Biochemist: The target is an SgcJ/EcaC family oxidoreductase from a Gemmatimonadales bacterium.

Target sequence: MAGLRRVSMLGIMVFAMSGACRPKDGPPPDQSAPSGLSPADEARIRSVDSAFMAAANAGDAEAVAAVYADDGALLAPNLPPQKGRDAIKAFWGGFLDVYTVRFEVASDTIEGRGDLAYNQGRYRFSAVPKAKGAPGVADEGKFIEILRKQPDGSWKYVLDMYSSNLALQH

Starting nanobody sequence: EVQLVESGGGLVQPGGSLRLSCAASGGTSPIAWMGWFRQAPGKEREFVAAIATSNGNTAYADSVKGRFTISADNSKNTAYLQMNSLKPEDTAVYYCAKGLLGRWYDWGQGTLVTVSS

Folding the sequences together gives this model.
């Protein structure tokens, strides 16, 4: 599969240099094919996961929901999509109201172009019930998040899908 | 060990109503989510409805939205599924489940609902 070459921006603002043009049949576009994410944007995307972990580990469903876009959706297994921040807050709140959690998230691949990116990785959590005497639960699995860059330069989850690695109970 | 016991299934005509109950007993883990699934003969088990018992958050399959209502009575560790406007395609064994974050750990044995003339 041929690599996609990024074409330099246009004519733009740089036109201050009196616009050199390529001939109509000129050479191929720029030979480099970068991922399309700057290192700064990749770091911002990783920080969304850090904010998610900090909020979940603090038991703060409002803060967890805030890492999602207003029109974001959470795609949990065996449930319909939870669409919008209010539904997402209620989903996480149902869990965080009854458990104290330790959530760990690690990215495996981050790629993107323009204002859209994906982050695929792994998660693990352990959770201890707030009620005395009840046994804890744990899970581990993988996720894929689709993120969109916001006007202020931050990134938010637009889609957040995860799937446990653990066997189903019957 | 947590035990889930469904009740309320039966034979009903199209357009009719049934109320399913799921009582949870045993075990010491808090109940975060109670859910209903169903399985028609020859088909995969499918999600019907769920409720987060701590905050009342609900979720419904599109096929039942507006017709079915899930509720919970935490003092009895019981979830209910009110099924109205029943259709022949609602015929299935209905299973109650207890779970967390989309993982369902405990399952009942099922109660049969038949919607037929």
């Amino acid at each position: 599969m041929a690599g996609l070459r990024r074409v330099s921006m246009l004519g733009i603002m740089v036109f201050a240099m009196s616009g050199a043009c390529r001939p109509k049949d000129g050479p191929p576009p720029d030979q480099s094919a970068p991922s399309g994410l700057s290192p700064a944007d990749e770091a911002r995307i990783r920080s969304v996961d850090s904010a998610f972990m900090a909020a979940a580990n603090a038991g703060d469903a409002e803060a967890v929901a805030a890492v999602y876009a207003d029109d974001g959706a959470l795609l949990a297994p065996n449930l319909p999509p939870q669409k919008g921040r209010d539904a997402i807050k209620a989903f996480w709140g149902g869990f965080l109201d009854v458990y104290t959690v330790r959530f760990e998230v690690a990215s495996d691949t981050i790629e993107g172009r323009g204002d859209l990116a994906y982050n695929q990785g792994r998660y693990r959590f352990s959770a201890v019930p707030k009620a005395k005497g009840a046994p804890g639960v744990a899970d581990e699995g993988k996720f894929i998040e689709i993120l969109r860059k916001q006007p202020d330069g931050s990134w938010k989850y637009v889609l957040d899908m995860y799937s446990s690695n653990l066997a189903l109970q019957h | 060990e947590v035990q889930l016991v469904e009740s309320g299934g039966g034979l009903v005509q199209p357009g009719g109503s049934l109320r399913l109950s799921c009582a949870a007993s045993g075990g010491t883990s808090p109940i975060a989510w109670m859910g209903w699934f169903r399985q028609a003969p020859g088909k995969e088990r499918e999600f019907v409805a769920a409720i987060a018992t701590s905050n009342g958050n609900t979720a419904y399959a599109d096929s039942v939205k507006g017709r079915f209502t899930i509720s919970a009575d935490n003092s009895k560790n019981t979830a209910y599924l009110q099924m109205n406007s029943l259709k022949p395609e609602d015929t299935a064994v209905y299973y109650c489940a207890k779970g967390l974050l989309g993982r369902w750990y405990d399952w009942g044995q099922g109660t049969l609902v038949t919607v037929s003339s």

Structural biologist: The structures and all changes in binding come from computation, not measurement.

Biochemist: Numbering each chain sequentially, what do I31L and W104F do to the nanobody?

Structural biologist: I31, in CDR1, has no stable target contact, while W104, in CDR3, rests against target loop residues N78 and L79. Together the substitutions are predicted to strengthen binding, making this variant the incumbent, the best design so far. L31 grazes target V98 and F104 keeps both loop contacts, although binder W107 loses a hydrogen bond to target Q169. A smaller ring seems sufficient here, but either substitution could supply the gain.

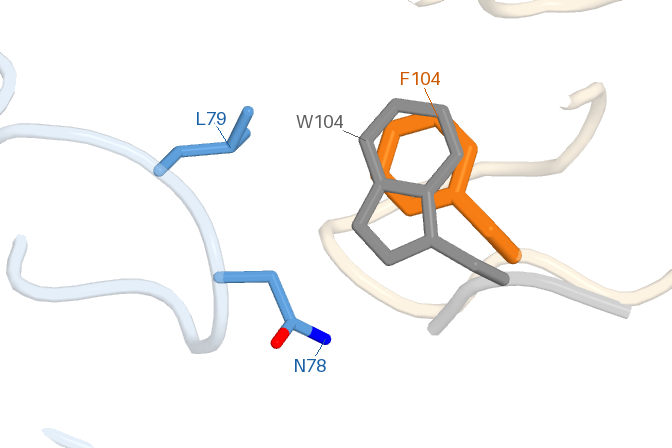
W104F beside target N78 and L79, with the old side chain gray, the new one orange and target residues blue. In every panel, a dashed line is a polar contact in that particular model; the text follows the consensus of the predictions, so the two can differ.

Biochemist: How about G102R?

Structural biologist: This CDR3 glycine hydrogen-bonds through its backbone to target N78. Arginine is predicted to weaken binding greatly, and no reliable pose emerges. There may be too little room for a side chain, or the loop may need a backbone shape that glycine adopts most easily.

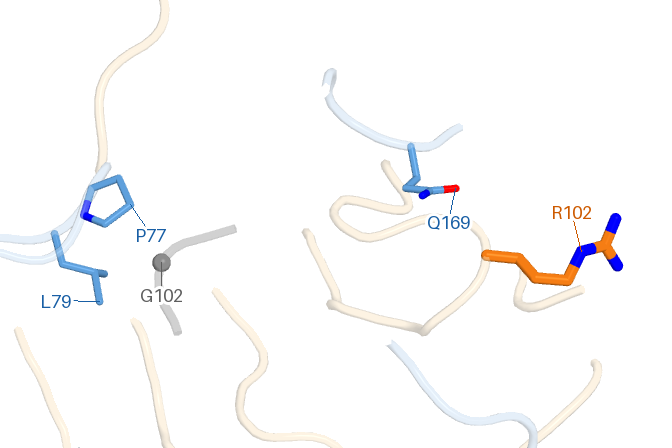
G102R overlaid on the incumbent's pose, with target P77, L79 and Q169.

Biochemist: And N55S, in CDR2?

Structural biologist: N55 hydrogen-bonds to the backbone of A90 in a target helix. The predicted effect is strongly negative. Serine loses that bond and only brushes target G94, probably because it is too short to replace the amide.

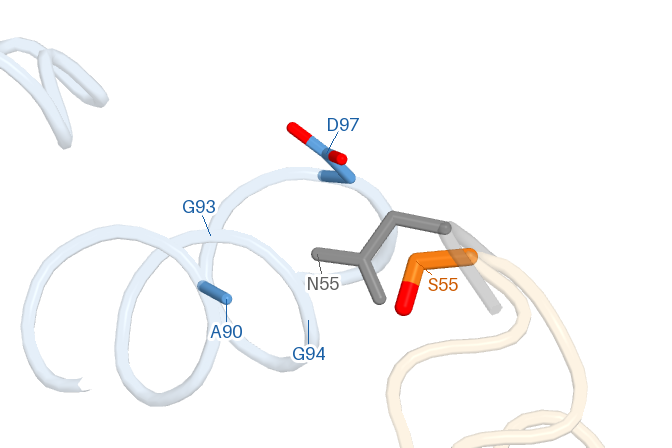
N55S with target A90, G93, G94 and D97.

Biochemist: What happens with N55K plus L101F?

Structural biologist: N55 makes that same bond. L101, in CDR3, nestles among target F91, W92, F95 and F125, and its backbone hydrogen-bonds to target Y162. The pair is predicted to weaken binding severely. The pose is uncertain, so lysine failing to replace the amide and phenylalanine crowding the aromatic pocket both remain possibilities.

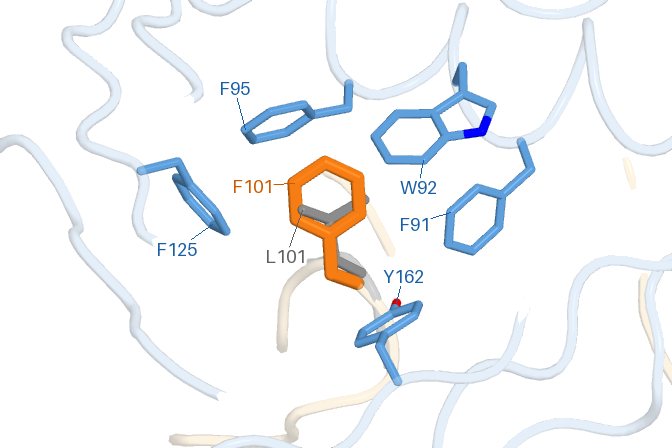
L101F with target F91, W92, F95, F125 and Y162.

Biochemist: What about L101Y with Y105Q?

Structural biologist: L101 occupies that pocket, while Y105, also in CDR3, skims target Q169 and H170. The predicted effect is very negative, with no trustworthy pose. Since Y105 contributes little contact, I suspect tyrosine's bulk and hydroxyl at 101, though the substitutions aren't separated.

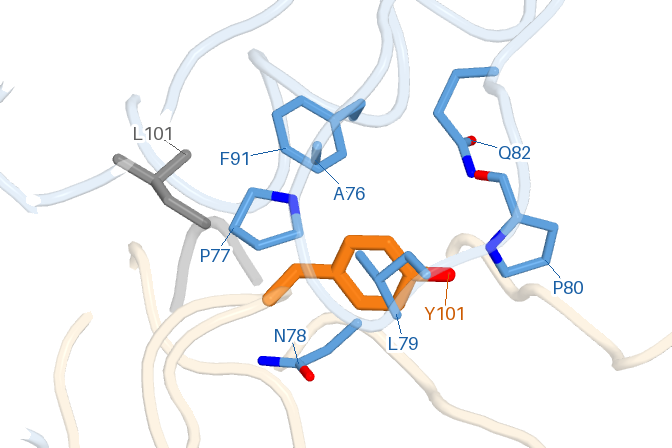
L101Y overlaid on the incumbent's pose, with target residues including N78, L79 and F91.

Biochemist: Suppose L31M accompanies N55W?

Structural biologist: L31 grazes target V98, and N55 bonds to target A90. This variant is predicted to weaken binding substantially. M31 still grazes V98. W55 spreads across target A61, K89, A90, G93 and G94, bonding to the G93 backbone instead, while binder S54 switches its hydrogen bond from target G94 to D97. The added surface apparently fails to repay the loss of the original bonds.

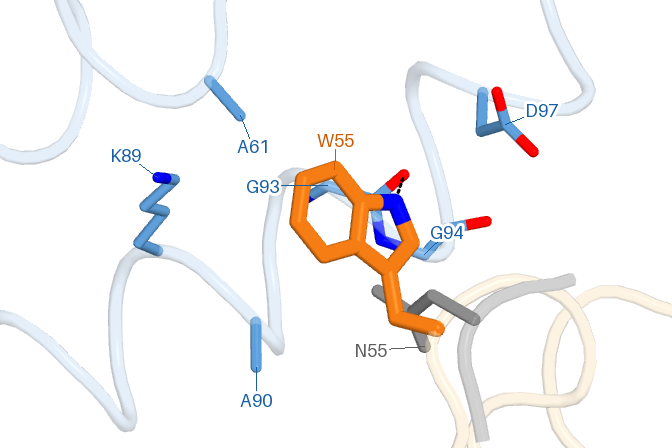
N55W with target A61, K89, A90, G93, G94 and D97.

Biochemist: How do P30V and L100V fare?

Structural biologist: P30, in CDR1, lies against target V98 and P129; L100, in CDR3, meets target F95, Y99 and V137. The predicted effect is positive, and this becomes the incumbent. V30 has no persistent contact, and V100 keeps F95 and Y99. The contacts don't explain the gain; either valine might help its loop settle.

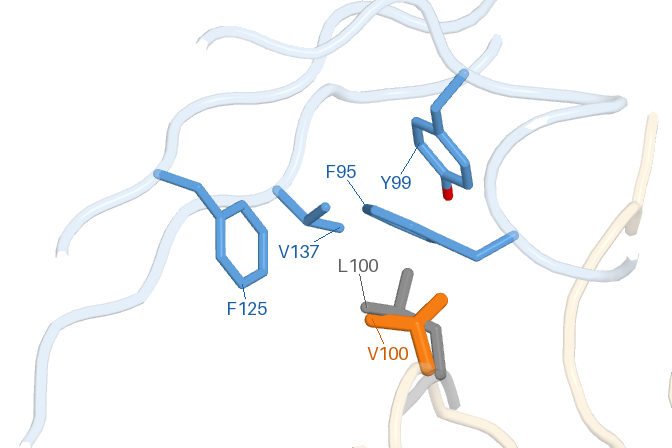
L100V with target F95, Y99, F125 and V137.

Biochemist: What of A52Y with R103N?

Structural biologist: A52, in CDR2, just reaches target G94. R103, in CDR3, forms a salt bridge with target D139 and lies along S164 and L166. The combination is predicted to weaken binding. Y52 contacts target F91, G94 and F95 and hydrogen-bonds to the F91 backbone, and binder W33 gains target L79. But the shorter, neutral N103 makes only glancing contacts, and losing the salt bridge plausibly outweighs those additions.

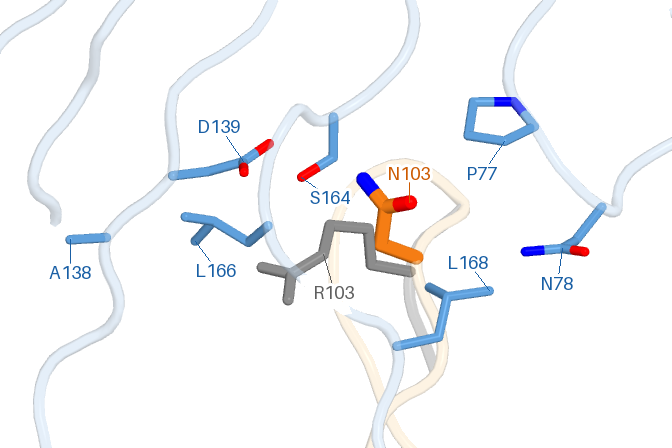
R103N with target residues including D139, S164 and L166.

Biochemist: And if R103N comes with S54W?

Structural biologist: S54, in CDR2, hydrogen-bonds to the target G94 backbone, and R103 pairs with target D139. Here the predicted effect is heavily negative, and the pose is unreliable. Asparagine cannot supply the charge, and tryptophan may be awkward against the helix, but their shares are unknown.

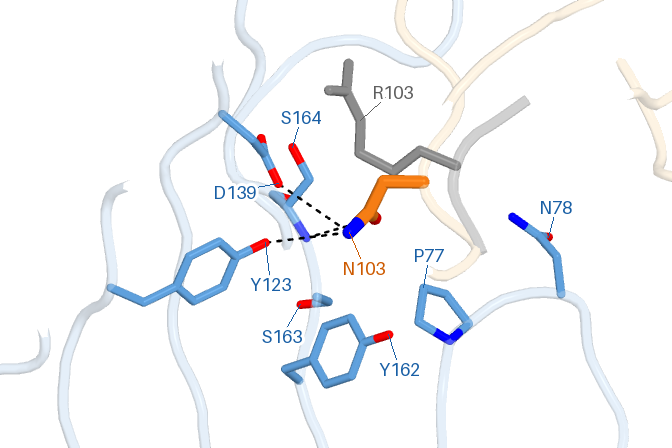
R103N with target residues including D139, Y162 and S164.

Biochemist: What about two tyrosines, G102Y and R103Y?

Structural biologist: They replace the residues that bond to target N78 and D139. That is predicted to weaken binding drastically, leaving no dependable pose. Two rings may crowd this stretch of CDR3, and neither offers a positive charge.

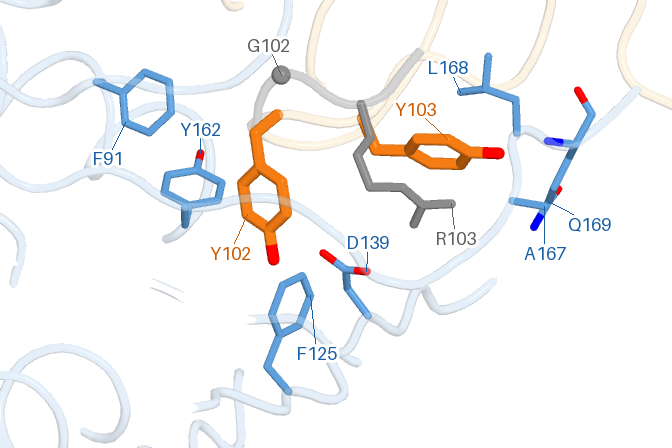
G102Y and R103Y overlaid on the incumbent's pose, with target residues including F125, D139 and Y162.

Biochemist: How does L101W with Y105F turn out?

Structural biologist: L101 sits in the target's aromatic pocket, and Y105 lightly touches target V137 and Q169. A large negative effect is predicted, without a credible pose. Every aromatic replacement at 101 so far has gone this way, suggesting a leucine-sized pocket, although each came with another substitution.

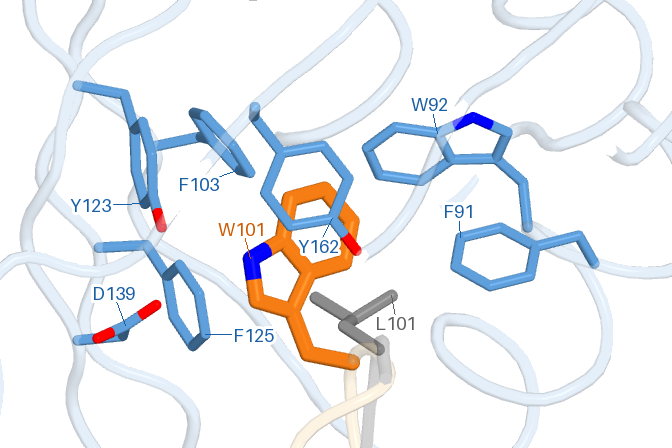
L101W with target residues including F91, W92, F125 and Y162.

Biochemist: And S54K alone?

Structural biologist: S54 holds its hydrogen bond to target G94. Lysine is predicted to leave binding essentially unchanged, so the incumbent stays. K54 bonds to the target D97 backbone and leans on D97 and V98, while binder A32 also gains V98. It looks like an even trade along the helix.

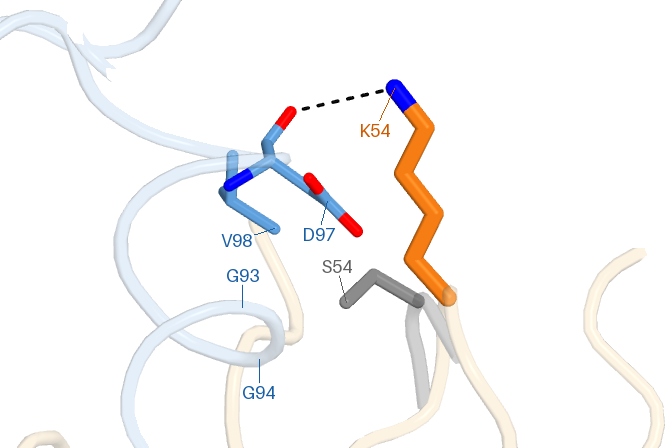
S54K with target G93, G94, D97 and V98.

Biochemist: What do L31V and G102H do?

Structural biologist: In this incumbent L31 has no lasting contact, and G102 bonds to target N78. They are predicted to weaken binding markedly. V31 brushes target Y99, and binder V100 gains V137. H102 keeps the N78 bond, contacts target P77 and Y162, and hydrogen-bonds to D139. However, binder L101 loses its bond to Y162, and R103 loses its salt bridge and S164 contact. Histidine seems to gain contacts at its neighbors' expense.

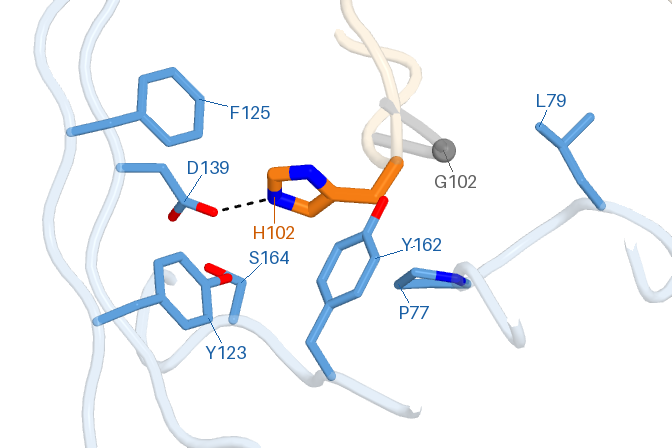
G102H with target residues including P77, D139, Y162 and S164.

Biochemist: And L101F combined with G102K?

Structural biologist: L101 fills the aromatic pocket, and the two backbones bond to target Y162 and N78 respectively. The predicted effect is sharply negative, with the pose unresolved. Enlarging both residues probably disrupts a close fit.

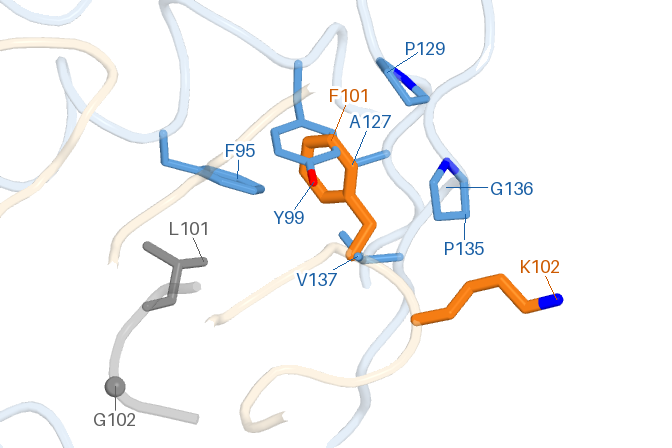
L101F and G102K overlaid on the incumbent's pose, with target residues including F95, Y99 and V137.

Biochemist: What about N57L and F104L?

Structural biologist: N57, in CDR2, rests on target A90, and F104 covers target N78 and L79. This pair is predicted to weaken binding considerably. L57 retains A90, but L104 loses L79; binder R103 also loses target S164, while V100 gains V137. Leucine may cover the loop less well than a flat ring, though N57L could contribute.

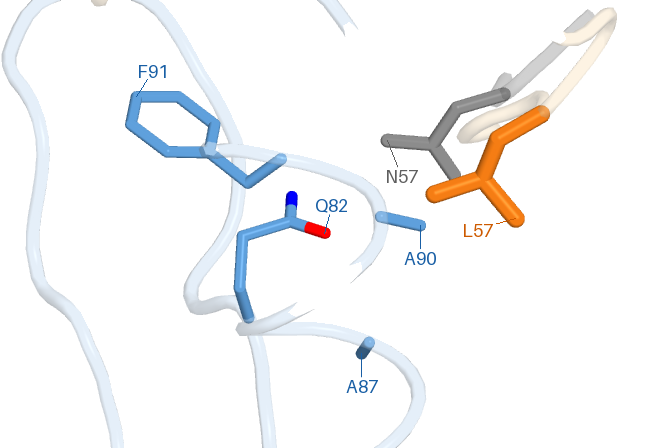
N57L with target Q82, A87, A90 and F91.

Biochemist: How about A52G with Y105F?

Structural biologist: A52 skims target G94, and Y105 skims target V137 and Q169. The predicted effect is negative. G52 makes no stable contact, while F105 settles against V137. Those changes hardly explain the loss, though glycine might loosen CDR2.

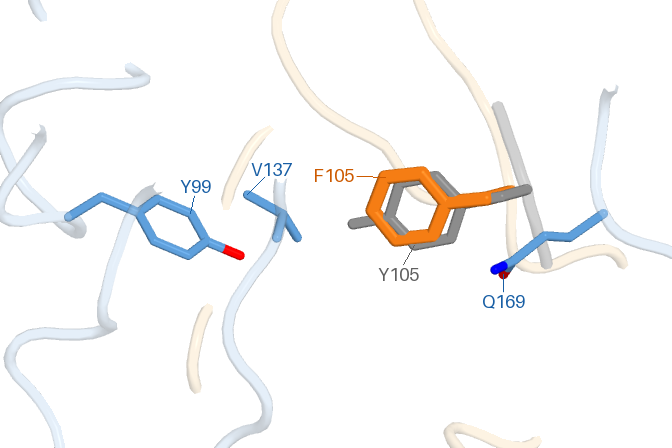
Y105F with target Y99, V137 and Q169.

Biochemist: And L31I with F104Y?

Structural biologist: L31 lacks a regular target partner, whereas F104 lies on target N78 and L79. The variant is predicted to weaken binding by a wide margin. I31 likewise has no partner, and Y104 keeps only N78. The hydroxyl may shift the ring off L79, but restoring isoleucine could also matter.

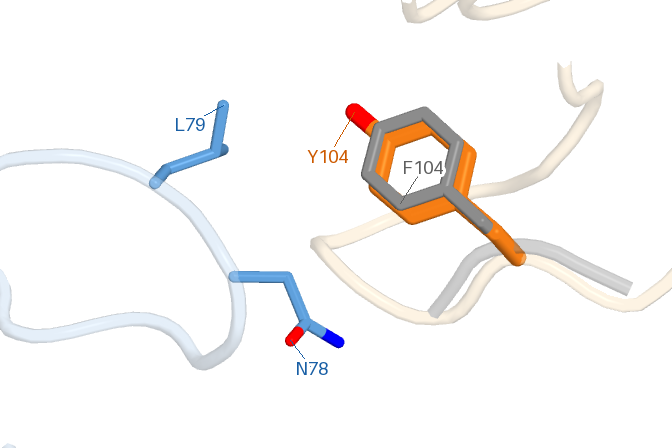
F104Y with target N78 and L79.

Biochemist: What does M34F do?

Structural biologist: M34, in CDR1, makes no sustained target contact. Phenylalanine is predicted to strengthen binding, and this variant becomes the incumbent. F34 has no target contact either, but binder V100 trades target Y99 for V137, and R103 gains a hydrogen bond to the target L166 backbone. This position usually faces the nanobody core, so the ring may reposition CDR3 from within.

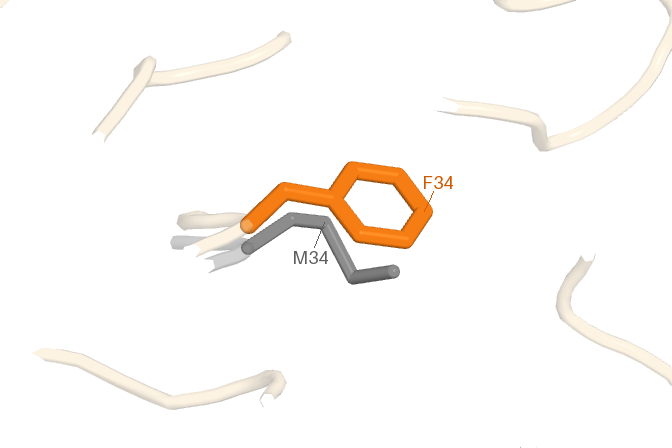
M34F, with no target residue close enough to be drawn.

Biochemist: Which design is best overall?

Structural biologist: That one, carrying P30V, I31L, M34F, L100V and W104F. It is predicted to bind far more strongly than the start, with a confidently modelled interface in which V30 now meets target V98, Y99, P129 and A134.

Final sequence: EVQLVESGGGLVQPGGSLRLSCAASGGTSVLAWFGWFRQAPGKEREFVAAIATSNGNTAYADSVKGRFTISADNSKNTAYLQMNSLKPEDTAVYYCAKGVLGRFYDWGQGTLVTVSS

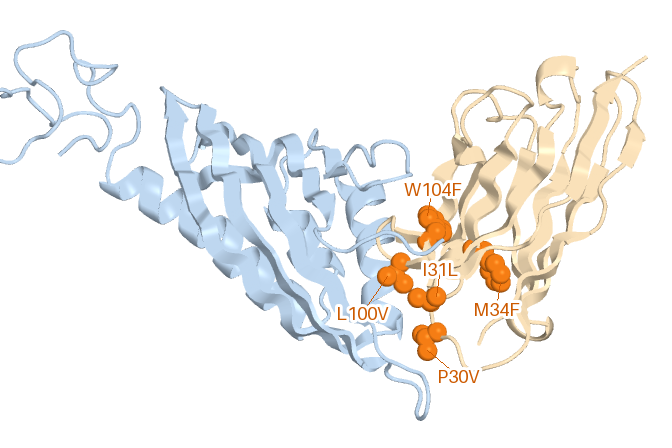
The final complex, target pale blue and binder pale orange, with side chains that differ from the start as orange spheres.

Biochemist: So what does this target want from a binder?

Structural biologist: The predictions favor a closely fitted CDR3: compact, hydrophobic V100 against target F95 and V137, L101 in the aromatic pocket, glycine at 102 bonding to target N78, positively charged R103 paired with target D139, and F104 covering N78 and L79. In CDR2, they favor N55 bonding to the target A90 backbone, while 54 accepts serine or lysine. Phenylalanine at 34 seems to help indirectly.

They argue against aromatics at 101, any added side chain at 102, removing the charge at 103, leucine or tyrosine at 104, and replacing N55, though much of that evidence comes from paired substitutions. Above all, they disfavor gaining contact area at the cost of the hydrogen bonds around binder N55 and L101 or the R103 salt bridge.